# Designing a minibinder against FlgN

The target is the FlgN protein from Opitutae, or possibly one domain of it.

Target sequence: METPVQTAQRLLTALEELVGQETLLVRTMDFVEAVAVRERAAPLVEKLCALAAVPAVASLRPRVDLLLERSGQNHHFLDAQLARLQGELARVNEARGRLRRVAPAYGQPAPVTQSRLNTAA

Starting binder sequence: MIDLRAEFERIRRESRGPEEYERAMRRLLERLEREMASSGGSPLERPISYLMLVMVLGELVRIRLARFQA

All structures and binding effects described here are computed predictions, not measurements.

## Design 1

Problem: The binder's third helix takes methionine in place of Val54, glutamine in place of Glu59 and glutamine in place of Leu65. On the target, Val54 touches Phe31, Ala34, Val35, Arg38 and Leu78, Glu59 hydrogen-bonds to His75, and Leu65 rests on Val45 and Leu68. How does the design fare?

Solution: It is predicted to bind far worse, so the starting design remains the parent. No reliable bound arrangement emerges. Crowding at 54 or lost hydrophobic packing at 65 could be responsible, but the mutations cannot be judged separately.

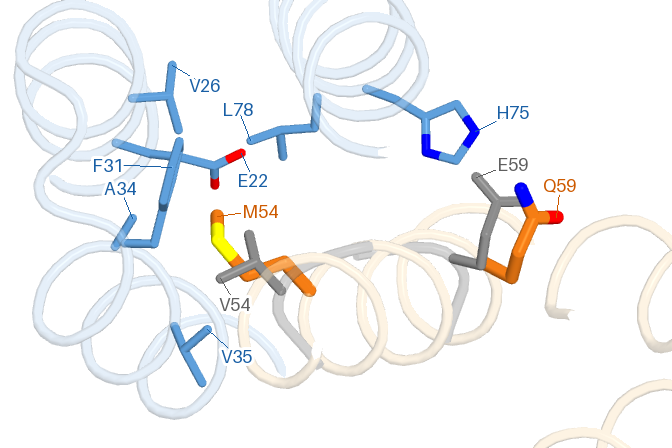
Methionine in place of Val54 and glutamine in place of Glu59, with old side chains gray, new ones orange and target residues, including Phe31, Val35 and His75, blue. These views use one predicted model apiece and draw its polar contacts as dashes; some don't hold up in repeat predictions, and the text doesn't count them.

## Design 2

Problem: The binder's first-helix Arg5 forms a salt bridge with target Asp79, hydrogen-bonds to Gln86 and touches Leu82 and Ala83. What does valine in place of Arg5 do?

Solution: The design ranks about the same, and the parent stays. Valine keeps contact with target Leu82 and Gln86, while binder Arg12 takes over the bridge to Asp79, which may offset the loss.

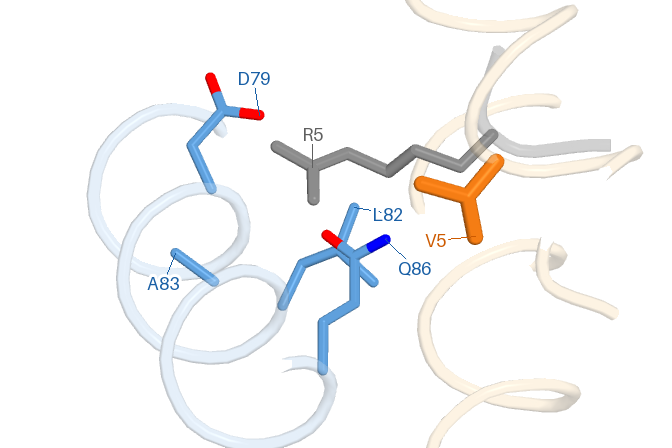
Valine in place of Arg5, with target Asp79, Leu82 and Gln86.

## Design 3

Problem: Valine in place of Arg5 returns, with glutamine in place of Pro47 and phenylalanine in place of Gln69. Third-helix Pro47 only grazes target Phe31. Gln69, in the binder's tail, hydrogen-bonds to target Arg61 and Asp65 and touches Leu68. What is the effect?

Solution: The predicted effect is positive, and this design becomes the parent. Gln47 lies against target Phe31 and Leu85, and Phe69 against Arg61 and Val64. Since Val5 alone changes little, the gain probably comes from new packing at 47, 69 or both.

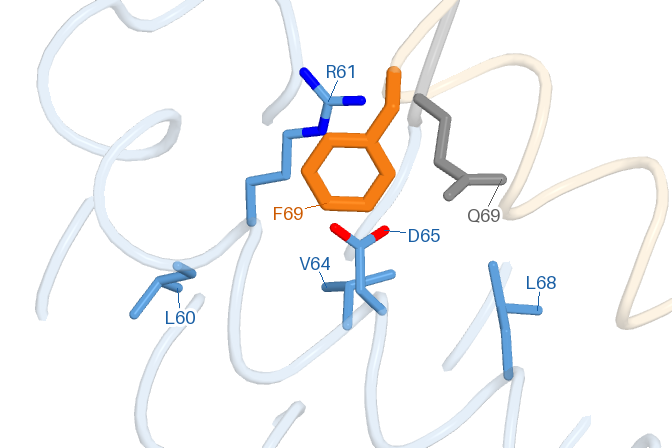
Phenylalanine in place of Gln69, with target Arg61, Val64 and Asp65.

## Design 4

Problem: Binder Val5 touches target Leu82 and Gln86, and third-helix Leu57 touches target Arg38. How do isoleucine in place of Val5 and methionine in place of Leu57 fare?

Solution: The design is predicted to bind more tightly and is the new parent. Ile5 keeps valine's partners, Met57 reaches target Glu39 as well as Arg38, and binder Phe8 now meets target Leu82. Binder Glu33 also no longer sits near the like-charged target Glu39. Longer side chains may fill the interface better, though neither mutation is tested alone.

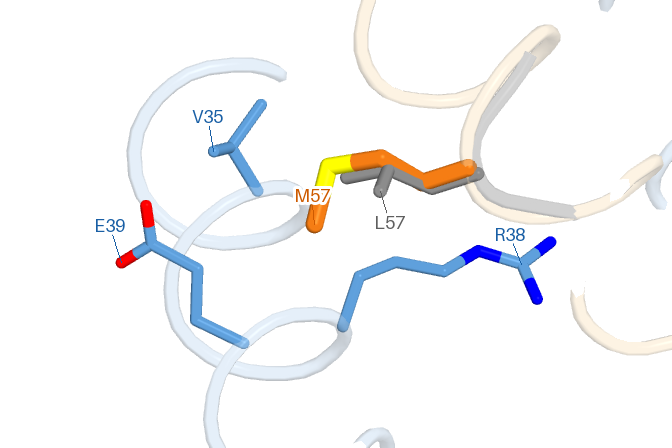
Methionine in place of Leu57, with target Val35, Arg38 and Glu39.

## Design 5

Problem: Val61, in the binder's third helix, rests on target Val45. What follows from alanine in its place?

Solution: This design ranks higher and becomes the parent. Alanine still touches target Val45, while binder Glu59 loses its hydrogen bond to target His75. The contacts do not explain the gain, though alanine's small size and preference for helices may contribute.

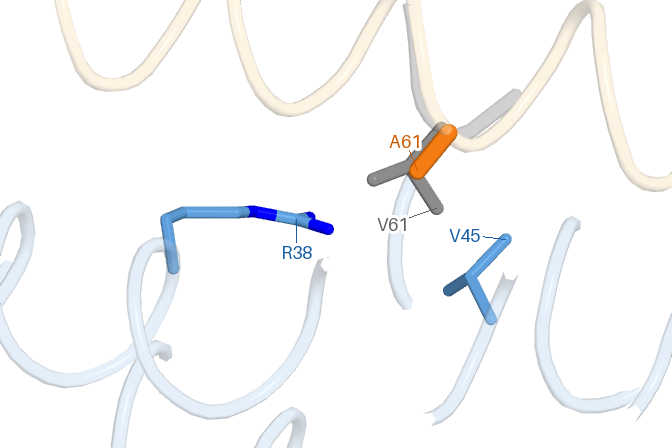
Alanine in place of Val61, with target Arg38 and Val45.

## Design 6

Problem: Glu33, in the binder's second helix, now has no lasting target contact. Does serine in place of Glu33 matter?

Solution: Predicted binding is essentially unchanged, so the parent stays. Serine finds no partner either, suggesting that this position contributes little.

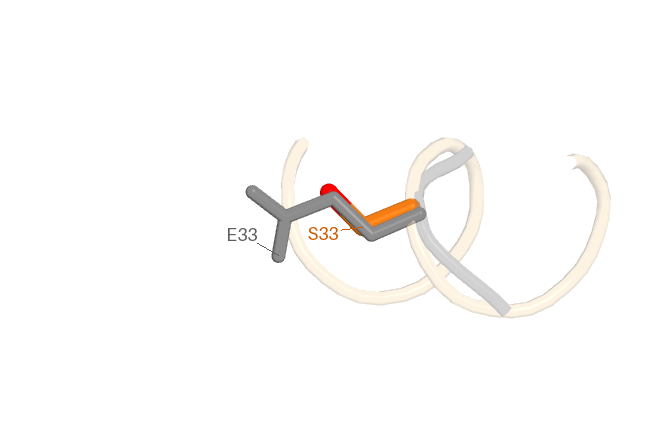
Serine in place of Glu33, with no target residue near enough to show.

## Design 7

Problem: The binder's first-helix Glu9 lies near target Asp79, another negative charge. What does arginine in place of Glu9 do?

Solution: It is expected neither to help nor to hurt, and the parent is kept. Arginine removes the like-charge pairing and hydrogen-bonds to target Gln86. Water may screen these interactions enough to make them minor.

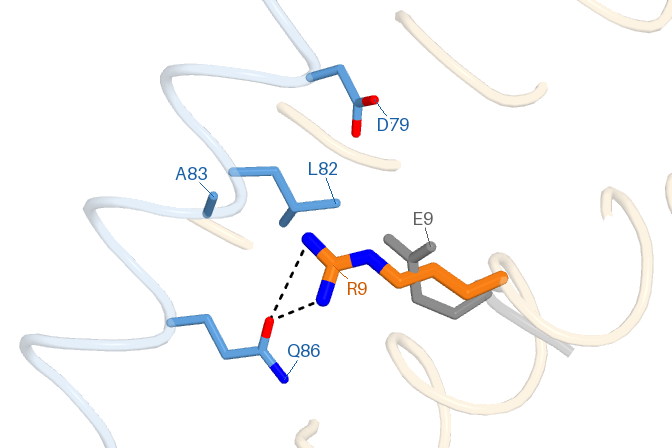
Arginine in place of Glu9, with target Asp79 and Gln86.

## Design 8

Problem: The binder takes leucine in place of Arg12, tyrosine in place of Met55 and tyrosine in place of Glu59. On the target, Arg12 pairs with Asp79, Met55 lies against His75, Leu78, Asp79 and Leu82, and Glu59 touches His75. What happens?

Solution: The design ranks far lower and is dropped. Leu12 has no stable partner. Both tyrosines form backbone hydrogen bonds with target His75, and Tyr55 also bonds to Asp79 but loses Leu82. The missing salt bridge or the bulky rings may outweigh the new bonds, but no single mutation can be blamed.

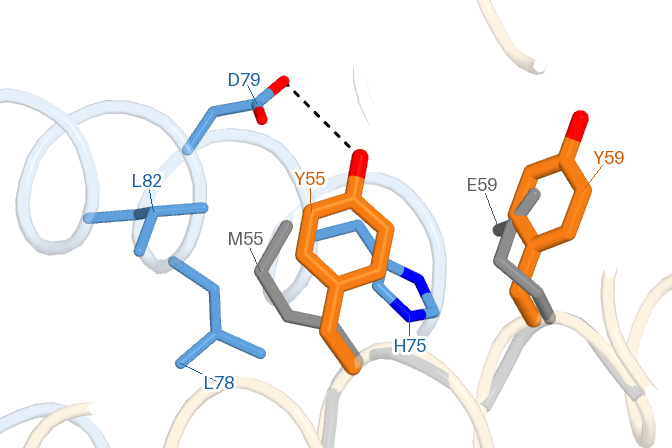
Tyrosines in place of Met55 and Glu59, with target His75, Leu78, Asp79 and Leu82.

## Design 9

Problem: Ile2, at the start of the binder's first helix, touches target Leu89. How does aspartate in its place fare?

Solution: The ranking hardly moves, and the parent stays. Aspartate gives up target Leu89 and only brushes Gln86, so this peripheral hydrophobic contact seems dispensable.

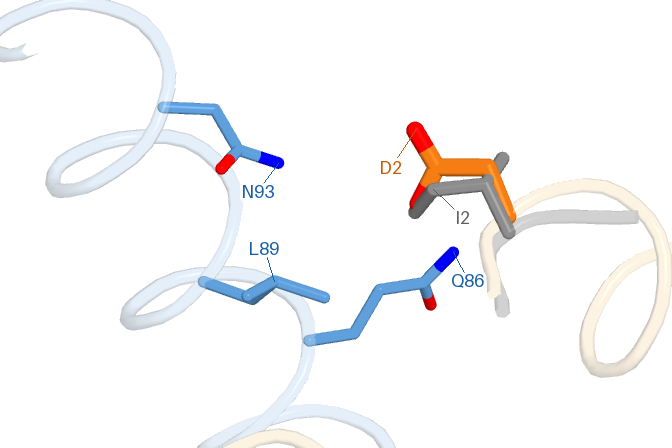
Aspartate in place of Ile2, with target Gln86 and Leu89.

## Design 10

Problem: Ala66, late in the binder's third helix, has no regular target partner. What does arginine in place of Ala66 bring?

Solution: The predicted effect is neutral, leaving the parent unchanged. Arginine reaches target Leu68, but binder Arg62 and Leu65 already touch that residue, so extra coverage may add little.

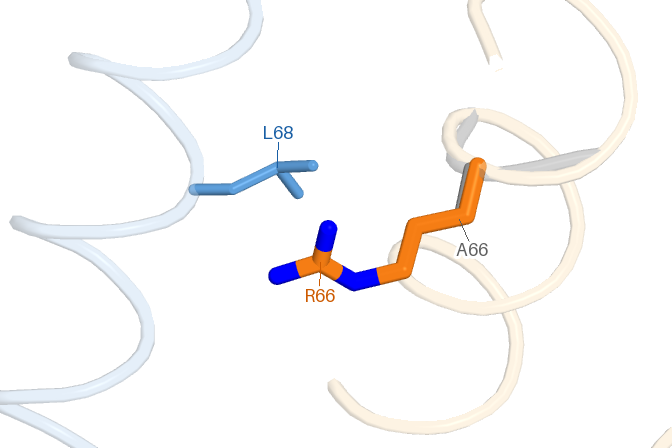
Arginine in place of Ala66, with target Leu68.

## Design 11

Problem: The binder takes methionine in place of Ile5, valine in place of Gln47 and phenylalanine in place of Met57. On the target, the old residues touch Leu82 and Gln86, Phe31 and Leu85, and Arg38 and Glu39, respectively. What is the result?

Solution: The design is predicted to bind about as well as the parent, which is retained. Met5 loses target Leu82, Val47 loses Leu85, and Phe57 keeps both partners. Binder Met52 gains target Leu82, so losses and gains may cancel.

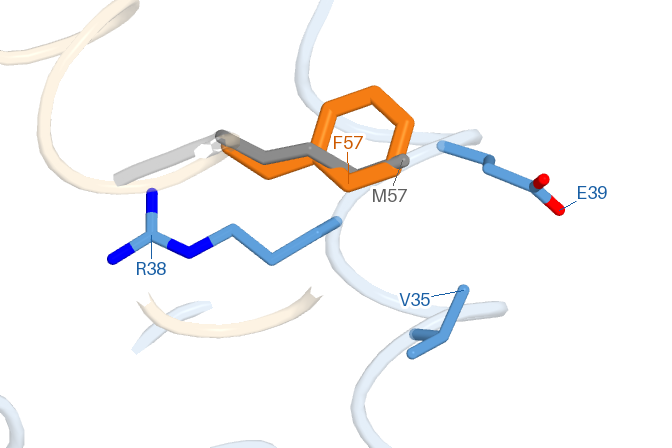
Phenylalanine in place of Met57, with target Arg38 and Glu39.

## Design 12

Problem: Gly40 sits in a binder loop without consistent target contact. What does alanine in its place do?

Solution: The design ranks level with the parent and is not kept. Alanine also stays clear of the target, and the loop apparently tolerates its methyl group.

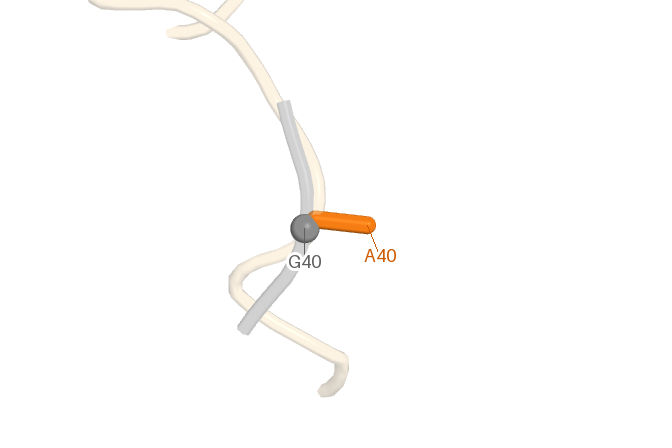
Alanine in place of Gly40, with no target residue within drawing range.

## Design 13

Problem: The binder's first-helix Phe8 rests on target Leu82. How does tyrosine in place of Phe8 fare?

Solution: Predicted binding is much the same, so the parent stays. Tyrosine keeps target Leu82 and adds a hydrogen bond to His75, which may merely replace bonds to water.

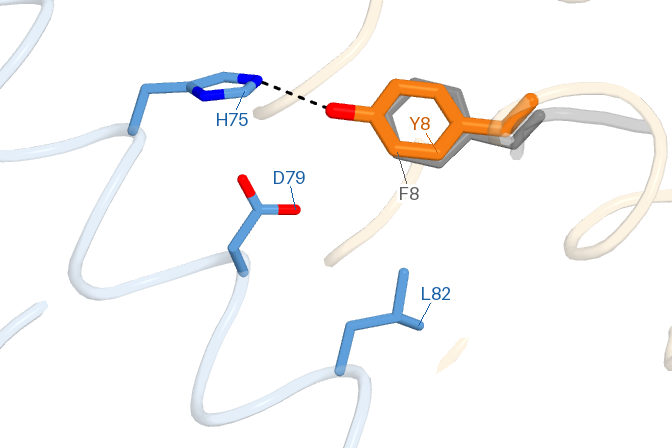
Tyrosine in place of Phe8, with target His75 and Leu82.

## Design 14

Problem: Arg62, in the binder's third helix, lies against target Leu68. What is the effect of phenylalanine in its place?

Solution: The mutation is expected to hurt and is discarded. The ring touches target Leu68 and Ser71, and binder Glu59 regains its hydrogen bond to target His75. These contacts do not account for the decline; perhaps the site prefers a flexible or charged side chain.

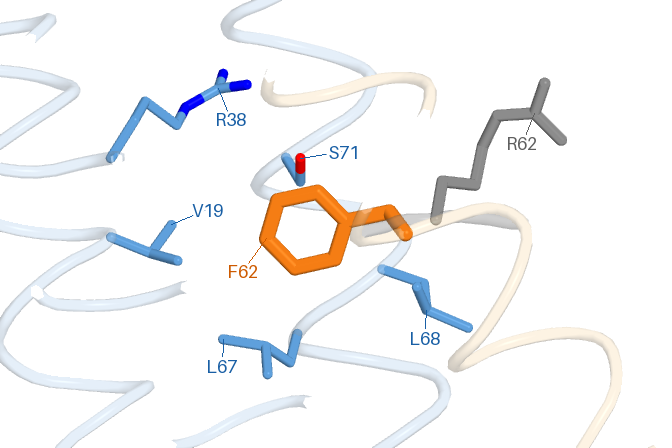
Phenylalanine in place of Arg62, with target Leu68 and Ser71.

## Design 15

Problem: Binder Val54 sits against target Ala34, Val35 and Leu78. What happens with arginine in place of Val54?

Solution: The design is predicted to bind more weakly, and the parent stays. Arginine forms a salt bridge with target Glu22, but loses Val35 and approaches the positive Arg38. Binder Met55 also loses target His75. A long, charged side chain probably fits this largely hydrophobic site poorly.

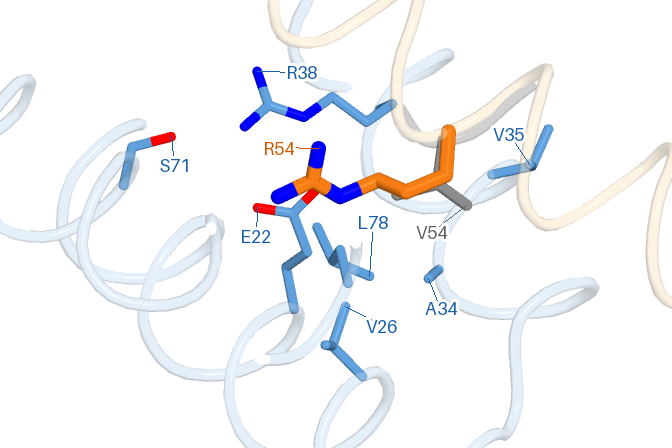
Arginine in place of Val54, with target Glu22, Val35, Arg38 and Leu78.

## Design 16

Problem: The binder's third helix takes lysine in place of Leu44, threonine in place of Val54 and threonine in place of Arg64. On the target, Leu44 touches Leu85, Glu88 and Leu89, Val54 touches Ala34, Val35 and Leu78, and Arg64 pairs with Glu46. How does this combination fare?

Solution: It ranks about even with the parent, which is kept. Lys44 retains both target leucines and forms a salt bridge with Glu88. Thr54 keeps target Ala34 and Leu78, and Thr64 trades the bridge to Glu46 for packing on Val45 and Cys49. Threonine's valine-like shape may make it tolerable at 54, though opposing effects could be hidden.

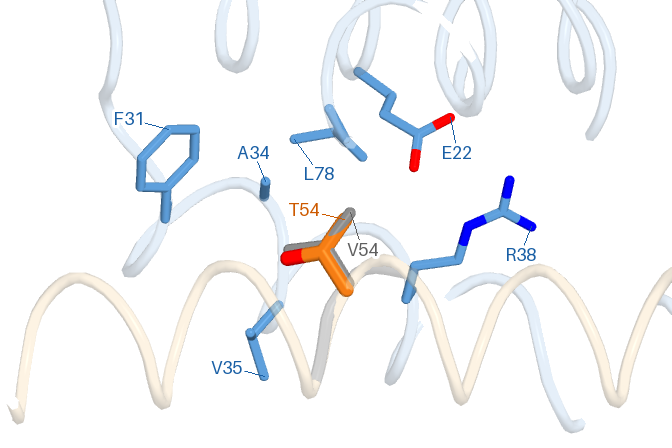
Threonine in place of Val54, with target Ala34, Val35 and Leu78.

## Design 17

Problem: Binder Gln47 lies against target Phe31 and Leu85. What does arginine in its place do?

Solution: No real change in binding is predicted, and the parent stays. Arginine keeps target Phe31 and exchanges Leu85 for a hydrogen bond to the backbone of Met29, apparently an even trade.

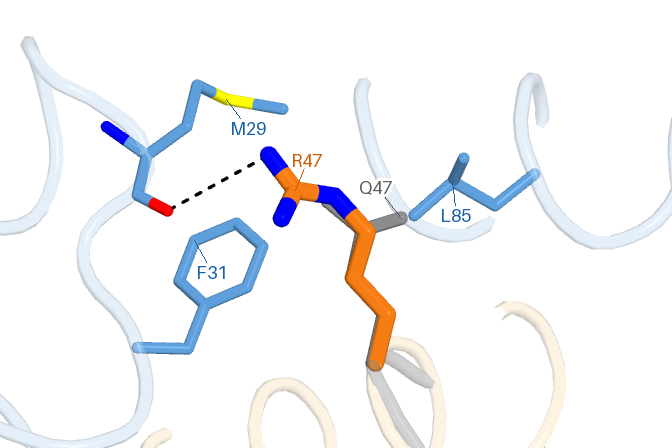
Arginine in place of Gln47, with target Met29, Phe31 and Leu85.

## What the predictions favor

Design 5 is the best overall and ranks far higher than the start, with a confidently modelled interface. It carries Ile5, Gln47, Met57, Ala61 and Phe69.

Final binder sequence: MIDLIAEFERIRRESRGPEEYERAMRRLLERLEREMASSGGSPLERQISYLMLVMVMGELARIRLARFFA

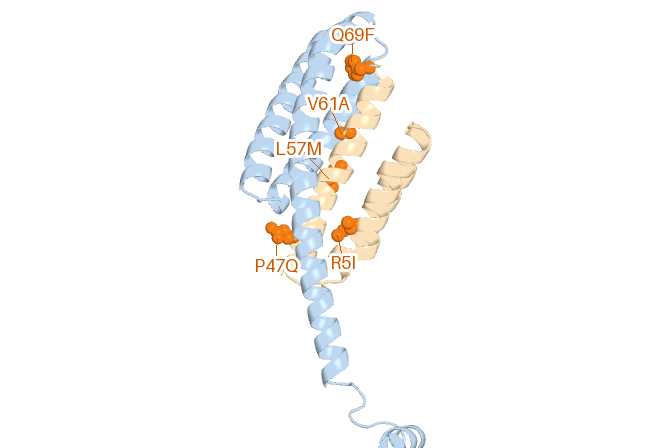
The final complex, with the target pale blue, the binder pale orange and side chains that differ from the start as orange spheres.

The predictions favor a largely hydrophobic third helix laid along the target's helices. Binder Tyr50, Leu51, Val54 and Met55 cover target Phe31, Val35, Leu78 and Leu82, although positions 50 and 51 are never varied. At one end, binder Leu44, Gln47 and Ile48 meet target Leu85. At the other, binder Leu65 and Phe69 cover target Val45, Leu48, Val64 and Leu68.

Position 54 appears to need a compact side chain, and alanine is preferred to valine at 61. The best design has nonpolar residues at 5 and 57 and an aromatic ring at 69, while 47 accepts glutamine or arginine. Binder Arg12 supplies a salt bridge to target Asp79.

The predictions argue against arginine at 54, phenylalanine at 62, and the combined changes at 54, 59 and 65 or at 12, 55 and 59. Added hydrogen bonds and salt bridges do not by themselves improve predicted binding here, so preserving the packed center appears to matter more.